Scientist: The target is a BURP domain-containing protein from Malvaceae.

Target sequence: MMEDSGNDEDYGSGDPTMGFEPGNASPNNRTIYFFENDIHPGKKMKLDQLTKAINEARFLSRQVADSMPFSKDEFPAILEQFSLKPESAEAKAINRTITNCERRTIRGEDMYCAKSMESFVELGVSKLGNKNIKVLSSEVEIRDMGNSEFTIVDEGLEMVGEKEIVCHKEKYPYAVFLCHSLDKSAVYKVPLVGEDGSKIKALAVCHRDTSAWNPMHMAFYILKVKPGEVPICHFLMREDLVWIQN

Starting binder: DKELDELKEKLKKLLKKLKKGEYSEEEIEEVISMVFKYAMEEYGDYDYDDFDDYEELKEEFLEYMLDNIDEDAKDAINNLKDLVENPEEFFRI

Predicted starting complex, target first:
Amino acid sequence: MMEDSGNDEDYGSGDPTMGFEPGNASPNNRTIYFFENDIHPGKKMKLDQLTKAINEARFLSRQVADSMPFSKDEFPAILEQFSLKPESAEAKAINRTITNCERRTIRGEDMYCAKSMESFVELGVSKLGNKNIKVLSSEVEIRDMGNSEFTIVDEGLEMVGEKEIVCHKEKYPYAVFLCHSLDKSAVYKVPLVGEDGSKIKALAVCHRDTSAWNPMHMAFYILKVKPGEVPICHFLMREDLVWIQN
Amino acid sequence: DKELDELKEKLKKLLKKLKKGEYSEEEIEEVISMVFKYAMEEYGDYDYDDFDDYEELKEEFLEYMLDNIDEDAKDAINNLKDLVENPEEFFRI
Repeated sequence: MMEDSGNDEDYGSGDPTMGFEPGNASPNNRTIYFFENDIHPGKKMKLDQLTKAINEARFLSRQVADSMPFSKDEFPAILEQFSLKPESAEAKAINRTITNCERRTIRGEDMYCAKSMESFVELGVSKLGNKNIKVLSSEVEIRDMGNSEFTIVDEGLEMVGEKEIVCHKEKYPYAVFLCHSLDKSAVYKVPLVGEDGSKIKALAVCHRDTSAWNPMHMAFYILKVKPGEVPICHFLMREDLVWIQN
Repeated sequence: DKELDELKEKLKKLLKKLKKGEYSEEEIEEVISMVFKYAMEEYGDYDYDDFDDYEELKEEFLEYMLDNIDEDAKDAINNLKDLVENPEEFFRI
């Protein structure tokens, strides 16, 4: 699992028309975590992570996925199945994915790893019902692969749900999504435009109650806040999915 | 894991020194930096040498931990021990 970007902008404003000089500089750091109040037109962000290559691993059928080992106790069998050496980068990624899928949850969190298309769909329906639910993902149109600086624009900026399941695509030989929901969260569509005309219709998740998060979570030292002080947001990666209920 | 055990021992020794007032800021920063490197290697970016923000993230972590130590050294050191034992819990939400 890759880390989400934070925002380290000195002025706290992304409005290019504010006219502050000097110091109207592009962000120096990748935006991993940011505040819910940062979600406004004119906010500038460095978003290398949203323009990178996508994880293209495909789902297995339920029957095939259910027949395959997927636990820490079975790690040697998993490596043998994929003909991997324990010290390889691929083996480390598998270990990380299984560790993440077996981690304990925090208060207010519900978590499940979907290893097939069927289980992914069943999760959405079982948790949100079968009426007025849909799956969203980021939409990316890149003109210059070297551009990492983006500005939030007004058209299309909206909060789209407060009851959702965020599914992170894990690094694994086939498609595995770590899906979870947290109480008191919200999802936004965040339209972004680069200086080169590149466009991203990004998805951001804002967590409004961080009091149960581990105090060593990197968001806290990046944003210089304590658990429970303020809503904390991050973007979904291009390959991530979110179930929402309208 | 030999590296994990060594880090836990260093953290235990650091806590003893903090309680006695027998420490240097350099010593604190060295141990905290070793913990950060370990956690990033286990569950952070696979290739941390190419991680553009690595040094800045390390500095943010150092500042955060120095503040936490000033507030409650025992709690801060216990959180560092937990980080090395369960790094997966610190990089996801």

Colleague: All structures and effects on binding here are computed, not measured.

Scientist: What happens with Asp52Met, Phe61Tyr, Asp82Ile and Ile93Met in the binder?

Colleague: They are predicted to impair binding severely. Binder Asp52 sits near the target's like-charged Asp48, but the others have contacts to lose: Phe61 with target Met216 and Tyr221, Asp82 with Asn214, and Ile93 with Leu182, His207 and Trp213. The variant has no reliable placement, so the cause is unclear.

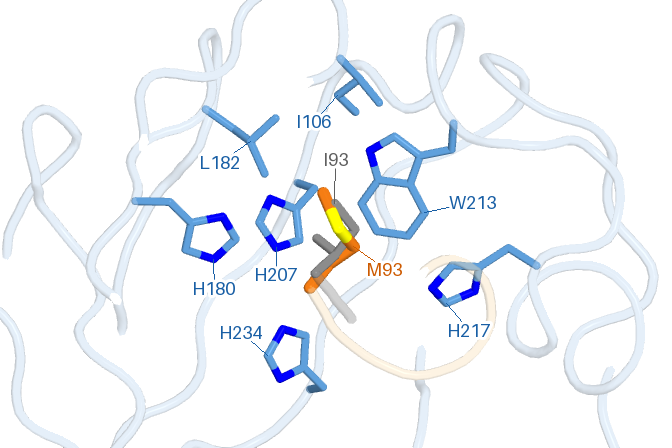
Binder Ile93Met, old side chain gray and new orange, with target Leu182, His207 and Trp213 in blue. Here and below, any dashes link polar atoms that lie close in one sampled model; only those that persist from model to model count as bonds in the text.

Scientist: And Tyr64His, Asn79Ser and Ile93Gln on the starting binder?

Colleague: That variant is far less likely to bind, by the model. Originally, binder Tyr64 lies against target Phe220 and Tyr221, Asn79 against Met216, and Ile93 against Trp213. Smaller or more polar replacements might weaken this packing, but their contacts cannot be assigned.

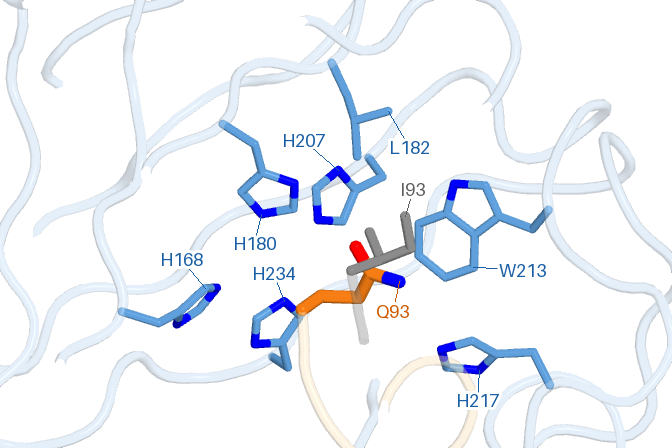
Binder Ile93Gln with target Leu182, His207 and Trp213.

Scientist: What about Asp45Tyr, Leu80Phe and Glu88Asn?

Colleague: They are predicted to be very damaging. Binder Asp45 has no consistent partner, Leu80 grazes target Met216, and Glu88 rests against target Thr99 and Arg103. Removing an acid beside an arginine could matter, though no dependable complex emerges to show it.

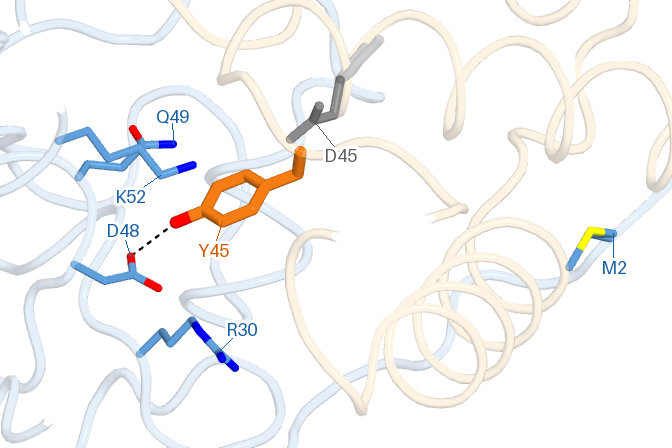
Binder Asp45Tyr with target Arg30, Asp48 and Lys52.

Scientist: How do Asp82Arg, Phe91Val and Ile93Leu fare?

Colleague: They are predicted to destabilize the complex greatly. Binder Arg82 touches target Asn214 without the aspartate's hydrogen bond. Val91 gains a backbone hydrogen bond to target Tyr33 but gives up the phenylalanine's packing against Met218. Leu93 keeps target Leu182 and Trp213 while losing His207 and His234. The binder also shifts, losing contacts with target Asn29, Thr99 and Arg104.

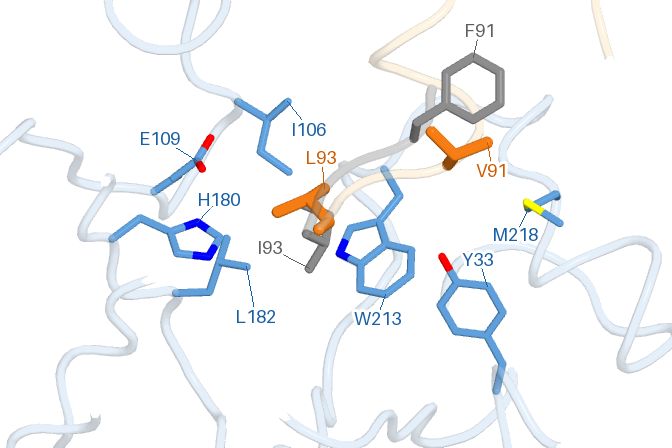
Binder Ile93Leu and Phe91Val with target Tyr33, Leu182, Trp213 and Met218.

Scientist: What of Tyr46Glu, Leu57Ile, Glu60Asp and Phe91Leu?

Colleague: These are predicted to diminish binding sharply. Binder Tyr46 has no regular partner, but Leu57 meets target Ile222, Glu60 forms a salt bridge with Lys224, and Phe91 covers Met218. Even conservative replacements alter reach and shape, which may explain why the variant finds no clear position.

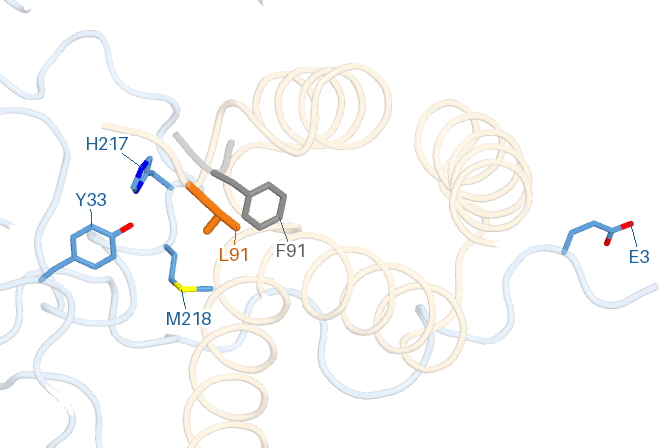
Binder Phe91Leu with target Glu3, Tyr33 and Met218.

Scientist: And Met40Gly, Tyr64Leu, Glu89Asp and Phe90Leu?

Colleague: The model makes binding much less likely. At the start, binder Tyr64 hydrogen-bonds to the backbone of target Pro215, Glu89 pairs with Arg104, and Phe90 lies along Asn214, Met216 and His217. Leucine's side chain cannot make that hydrogen bond, and glycine may loosen the binder's second helix. Both are guesses, since the new arrangement is uncertain.

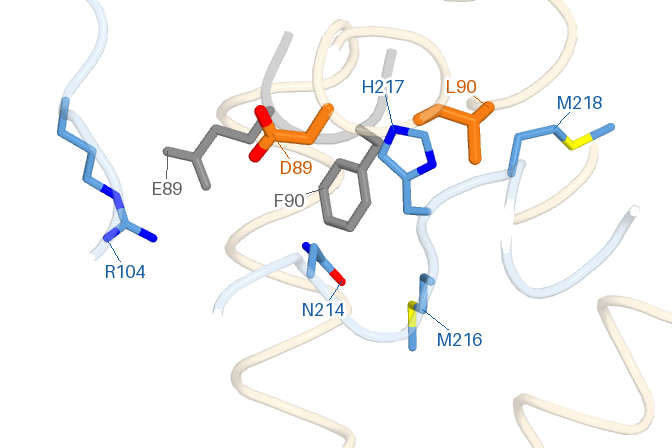
Binder Phe90Leu and Glu89Asp with target Arg104, Met216 and His217.

Scientist: What about Tyr43Glu, Tyr64His, Asp75Lys and Glu89Leu?

Colleague: They are predicted to improve binding, and all carry forward as the best design so far. Binder His64 retains the hydrogen bond to target Pro215 and contact with Tyr221, exchanging Phe220 for Met216. Leu89 trades the salt bridge with target Arg104 for packing against Arg103. Glu43 loses the tyrosine's contact with target Thr99, and position 75 has no steady partner either way. The binder shifts, bringing its Leu80 onto target Met216, so the gain may reflect a better overall fit.

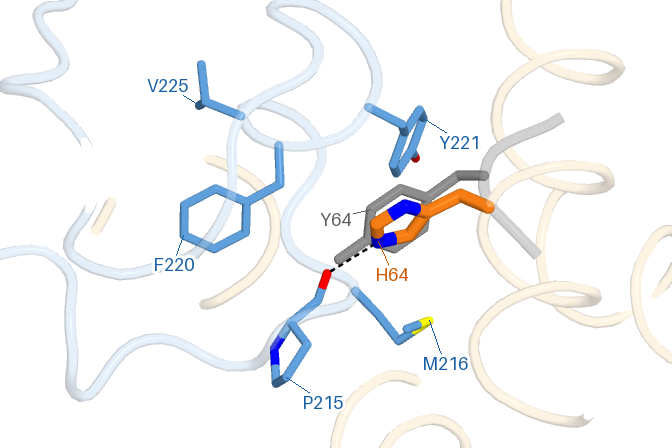
Binder Tyr64His with target Pro215, Met216, Phe220 and Tyr221.

Scientist: On that design, what do Leu57Tyr, Asp82Glu and Phe91Tyr do?

Colleague: They are predicted to be highly damaging. Beforehand, binder Leu57 touches target Ile222, Asp82 now pairs with Arg104, and Phe91 contacts Met218. Each replacement is longer, and the tyrosines bring hydroxyls toward nonpolar partners. Crowding is plausible, but the variant cannot be placed reliably.

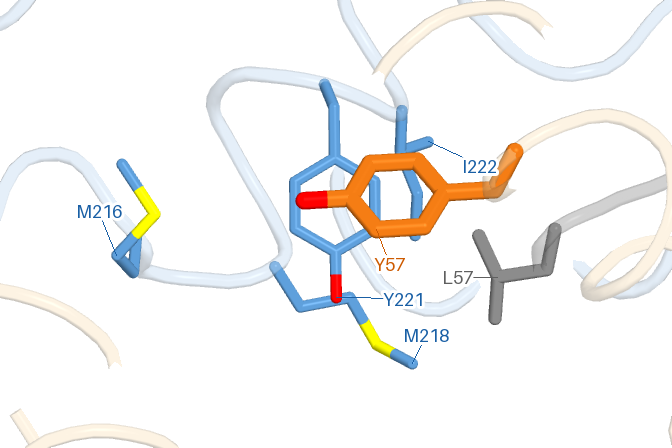
Binder Leu57Tyr, laid onto the earlier design's pose, with target Met218, Tyr221 and Ile222.

Scientist: And Asp47Glu, Met65Val and Phe90Met?

Colleague: This set is predicted to stabilize the complex and joins the best design so far. Binder Glu47 keeps the salt bridge to target Lys52 and adds packing there, while Val65 still reaches Met216. Met90 preserves the backbone hydrogen bonds to target His217 and Met218, but its side chain moves from Met216 and His217 onto Met218. That may make room for binder Asn79 and Leu83, which now touch target Met216, although no substitution is isolated.

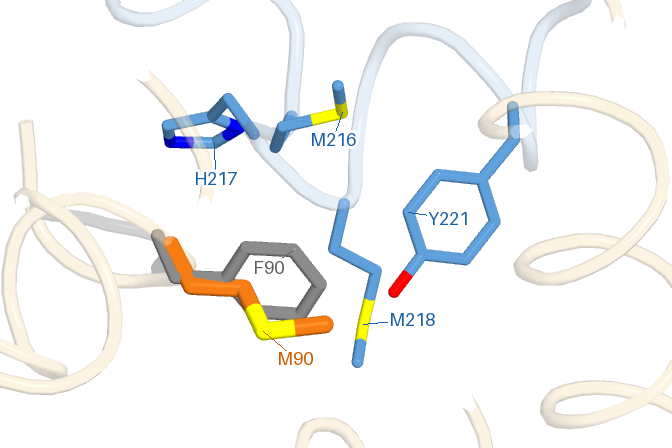
Binder Phe90Met with target Met216, His217, Met218 and Tyr221.

Scientist: How about Asp53Tyr, Leu89Val and Arg92Ile?

Colleague: They are predicted to impair binding greatly. Binder Asp53 has no stable contact, whereas Leu89 leans on target Arg103, and Arg92 touches His168 and pairs with Glu170. Isoleucine cannot form that salt bridge, a possible cause, though the new complex is too uncertain to interpret.

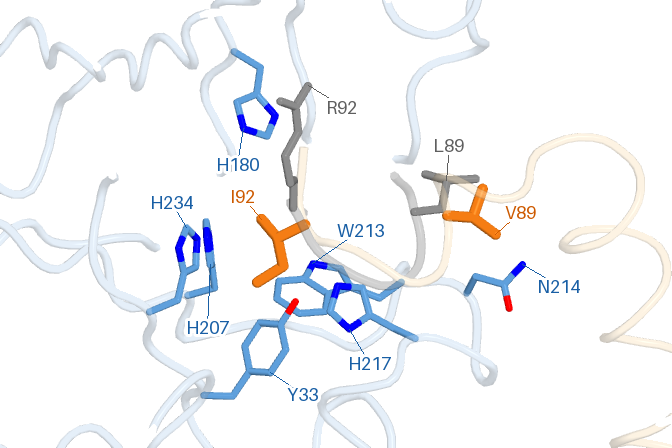
Binder Arg92Ile and Leu89Val with target Tyr33, Trp213 and His217.

Scientist: What comes of Asp53Glu, Asn79Ser and Ile93Gln?

Colleague: They are predicted to boost binding, making this the best design so far. Binder Glu53 reaches target Asn28 and forms a salt bridge with Arg30, which the shorter aspartate does not. Ser79 keeps the backbone hydrogen bond to target Asn214 and contact with Pro215 and Met216. Gln93 stays against target Trp213, exchanges Ile106 for Leu182, and gains backbone hydrogen bonds to His207 and His234. Asn79Ser and Ile93Gln, with Tyr64His, are predicted to be very damaging in the starting binder, so their effect appears to depend on the surrounding sequence.

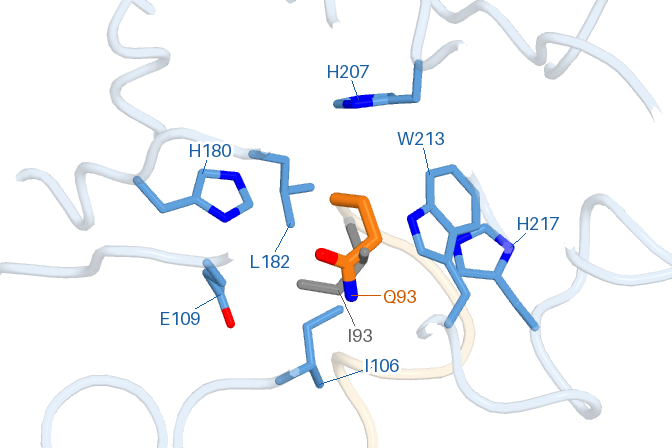
Binder Ile93Gln with target Ile106, Leu182, His207 and Trp213.

Scientist: From there, what about Leu80Ser, Met90Ser and Phe91Ser?

Colleague: By the model, that binder is far less likely to bind. Its Leu80 covers target Met216, while Met90 and Phe91 both contact target Met218. Small, polar serines probably cannot replace that hydrophobic surface, and no convincing complex results.

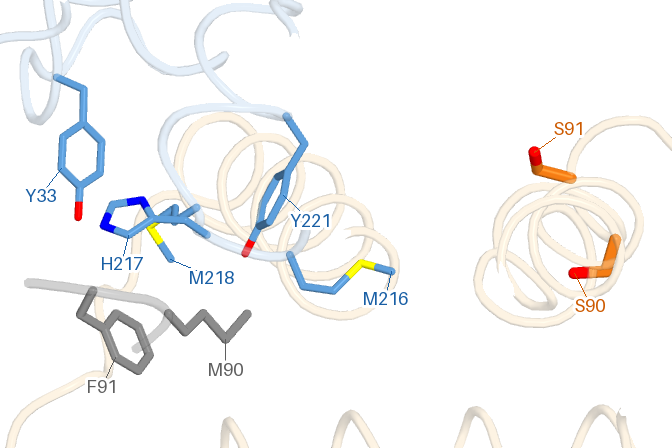
Binder Phe91Ser and Met90Ser, laid onto the earlier design's pose, with target Tyr33, Met218 and Tyr221.

Scientist: And Glu43Gln, Glu53Leu and Phe61Tyr?

Colleague: They are predicted to destabilize the complex severely. In the best design so far, binder Glu43 now pairs with target Arg96 and hydrogen-bonds to Asn100, but glutamine only brushes them. Leu53 loses target Asn28 and Arg30. Tyr61 adds packing and a hydrogen bond to the backbone of target Met216, yet the binder shifts and its Glu42 also loses Arg96. The missing salt bridges may outweigh the additions.

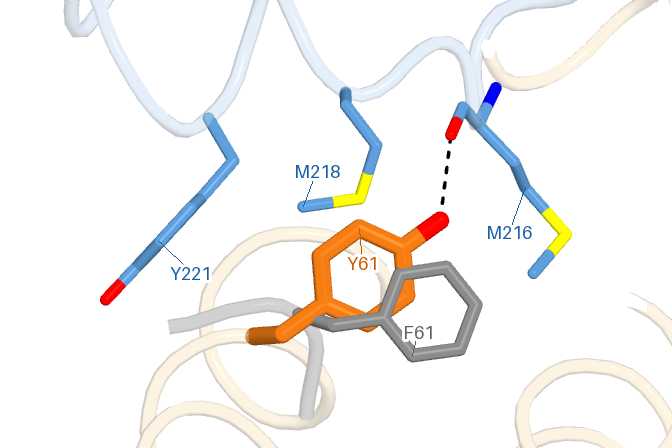
Binder Phe61Tyr with target Met216, Met218 and Tyr221.

Scientist: What do Asp45Asn, Glu60Leu and Gln93Tyr do?

Colleague: They are predicted to be tolerated, with little change, and are not kept. Binder position 45 loses only a glancing contact with target Lys52. Leu60 lies against target Tyr221 as glutamate does, suggesting that this contact needs no charge. Tyr93 settles against target His180 and His207 instead of Leu182 and Trp213 and loses its backbone hydrogen bonds, perhaps offset by a new one from binder Arg92 to target His217.

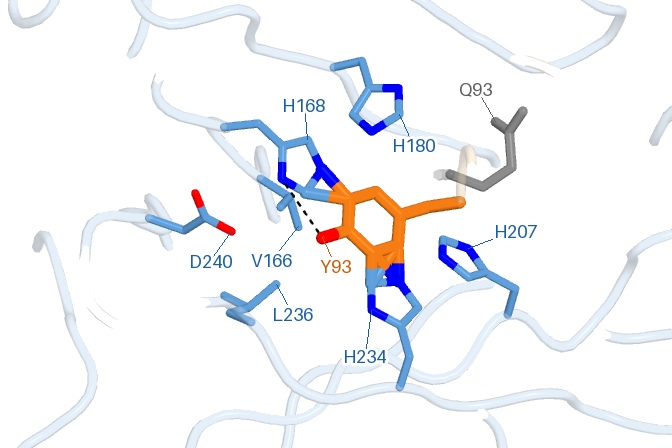
Binder Gln93Tyr with target His168, His180, His207 and His234.

Scientist: How do Glu42Asn, Leu80Glu and Gln93Ser fare?

Colleague: They are predicted to diminish binding drastically. Binder Asn42 lacks the charge that pairs with target Arg96, Glu80 puts a charge where leucine meets Met216, and Ser93 offers less surface for Leu182 and Trp213. Any could contribute, as the variant's placement is unresolved.

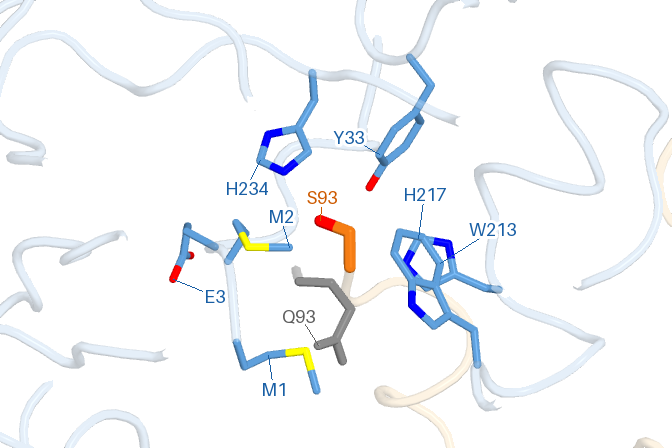
Binder Gln93Ser with target Tyr33, Trp213, His217 and His234.

Scientist: What about Asp45Tyr, Glu53Trp and Phe61Met?

Colleague: The combination is predicted to be strongly damaging. Binder Tyr45 finds no lasting partner, and Met61 keeps target Tyr221 while adding Met216. Trp53 contacts target Pro27 and Met218 at the cost of the Arg30 salt bridge. Binder Glu42 and Glu43 also lose packing against target Arg96, so the added hydrophobic contact seems a poor exchange.

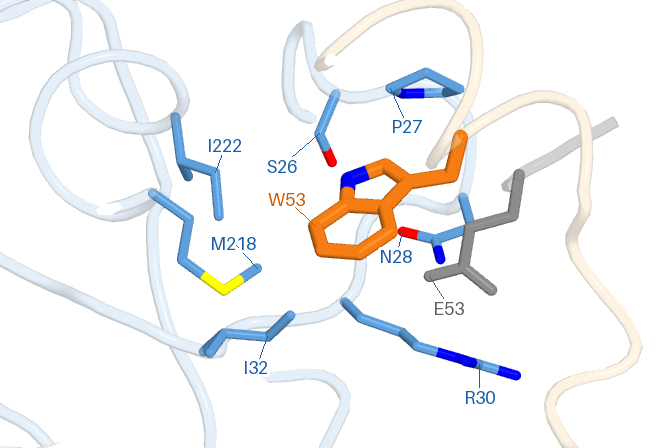
Binder Glu53Trp with target Pro27, Asn28, Arg30 and Met218.

Scientist: And Glu60Phe, Asn86Ser and Gln93Tyr?

Colleague: They are predicted to impair binding substantially. Binder Phe60 adds target Phe220 to its contact with Tyr221, and Tyr93 adds Ile106, His180 and His217, while Ser86 nearly lets go of Arg103. The binder moves, breaking the salt bridges from its Glu42 to target Arg96 and from its Glu53 to target Arg30. Extra aromatic packing apparently does not compensate.

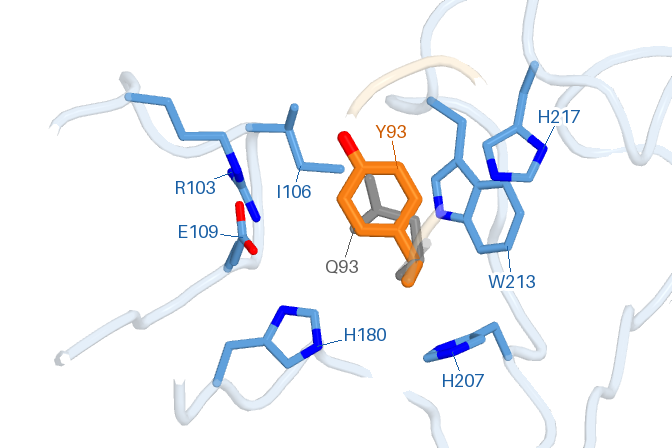
Binder Gln93Tyr with target Ile106, His180, Trp213 and His217.

Scientist: Which design is best overall?

Colleague: The one carrying Tyr43Glu, Asp47Glu, Asp53Glu, Tyr64His, Met65Val, Asp75Lys, Asn79Ser, Glu89Leu, Phe90Met and Ile93Gln. By the model, it is far more likely to bind than the start, and its interface is confidently predicted.

Final binder: DKELDELKEKLKKLLKKLKKGEYSEEEIEEVISMVFKYAMEEEGDYEYDDFDEYEELKEEFLEHVLDNIDEDAKKAINSLKDLVENPELMFRQ

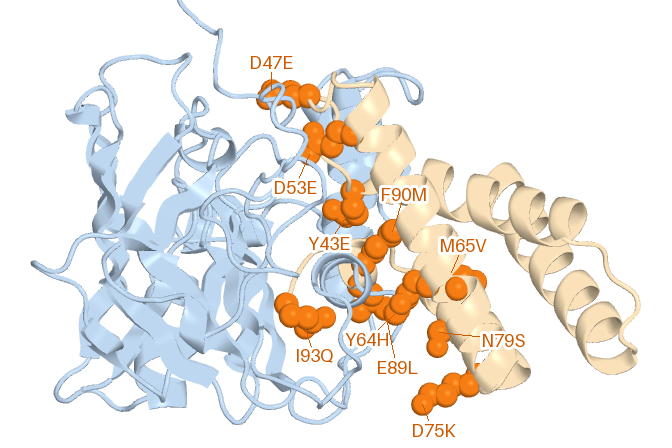
The whole final complex, target pale blue and binder pale orange, with side chains that differ from the start as orange spheres.

Scientist: What does this target want from a binder?

Colleague: The predictions favor hydrophobic cover over target Met216, Met218, Tyr221 and Ile222, supplied by binder Leu57, Phe61, Val65, Leu80, Leu83, Met90 and Phe91. Binder position 64 suits a ring that can hydrogen-bond to target Pro215, while positions 79, 90, 91 and 93 contribute backbone hydrogen bonds.

Around that core, they favor complementary charges: binder glutamates 42 and 43 for target Arg96, 53 for Arg30 and 88 for Arg103, and binder Arg92 for target Glu170. Binder positions 60 and 93 allow some variety, depending on accompanying substitutions. The predictions disfavor small polar or charged replacements for the hydrophobic residues facing the methionines, and bulk gained at the expense of salt bridges. Because every variant combines substitutions, these preferences are inferences about residues working together.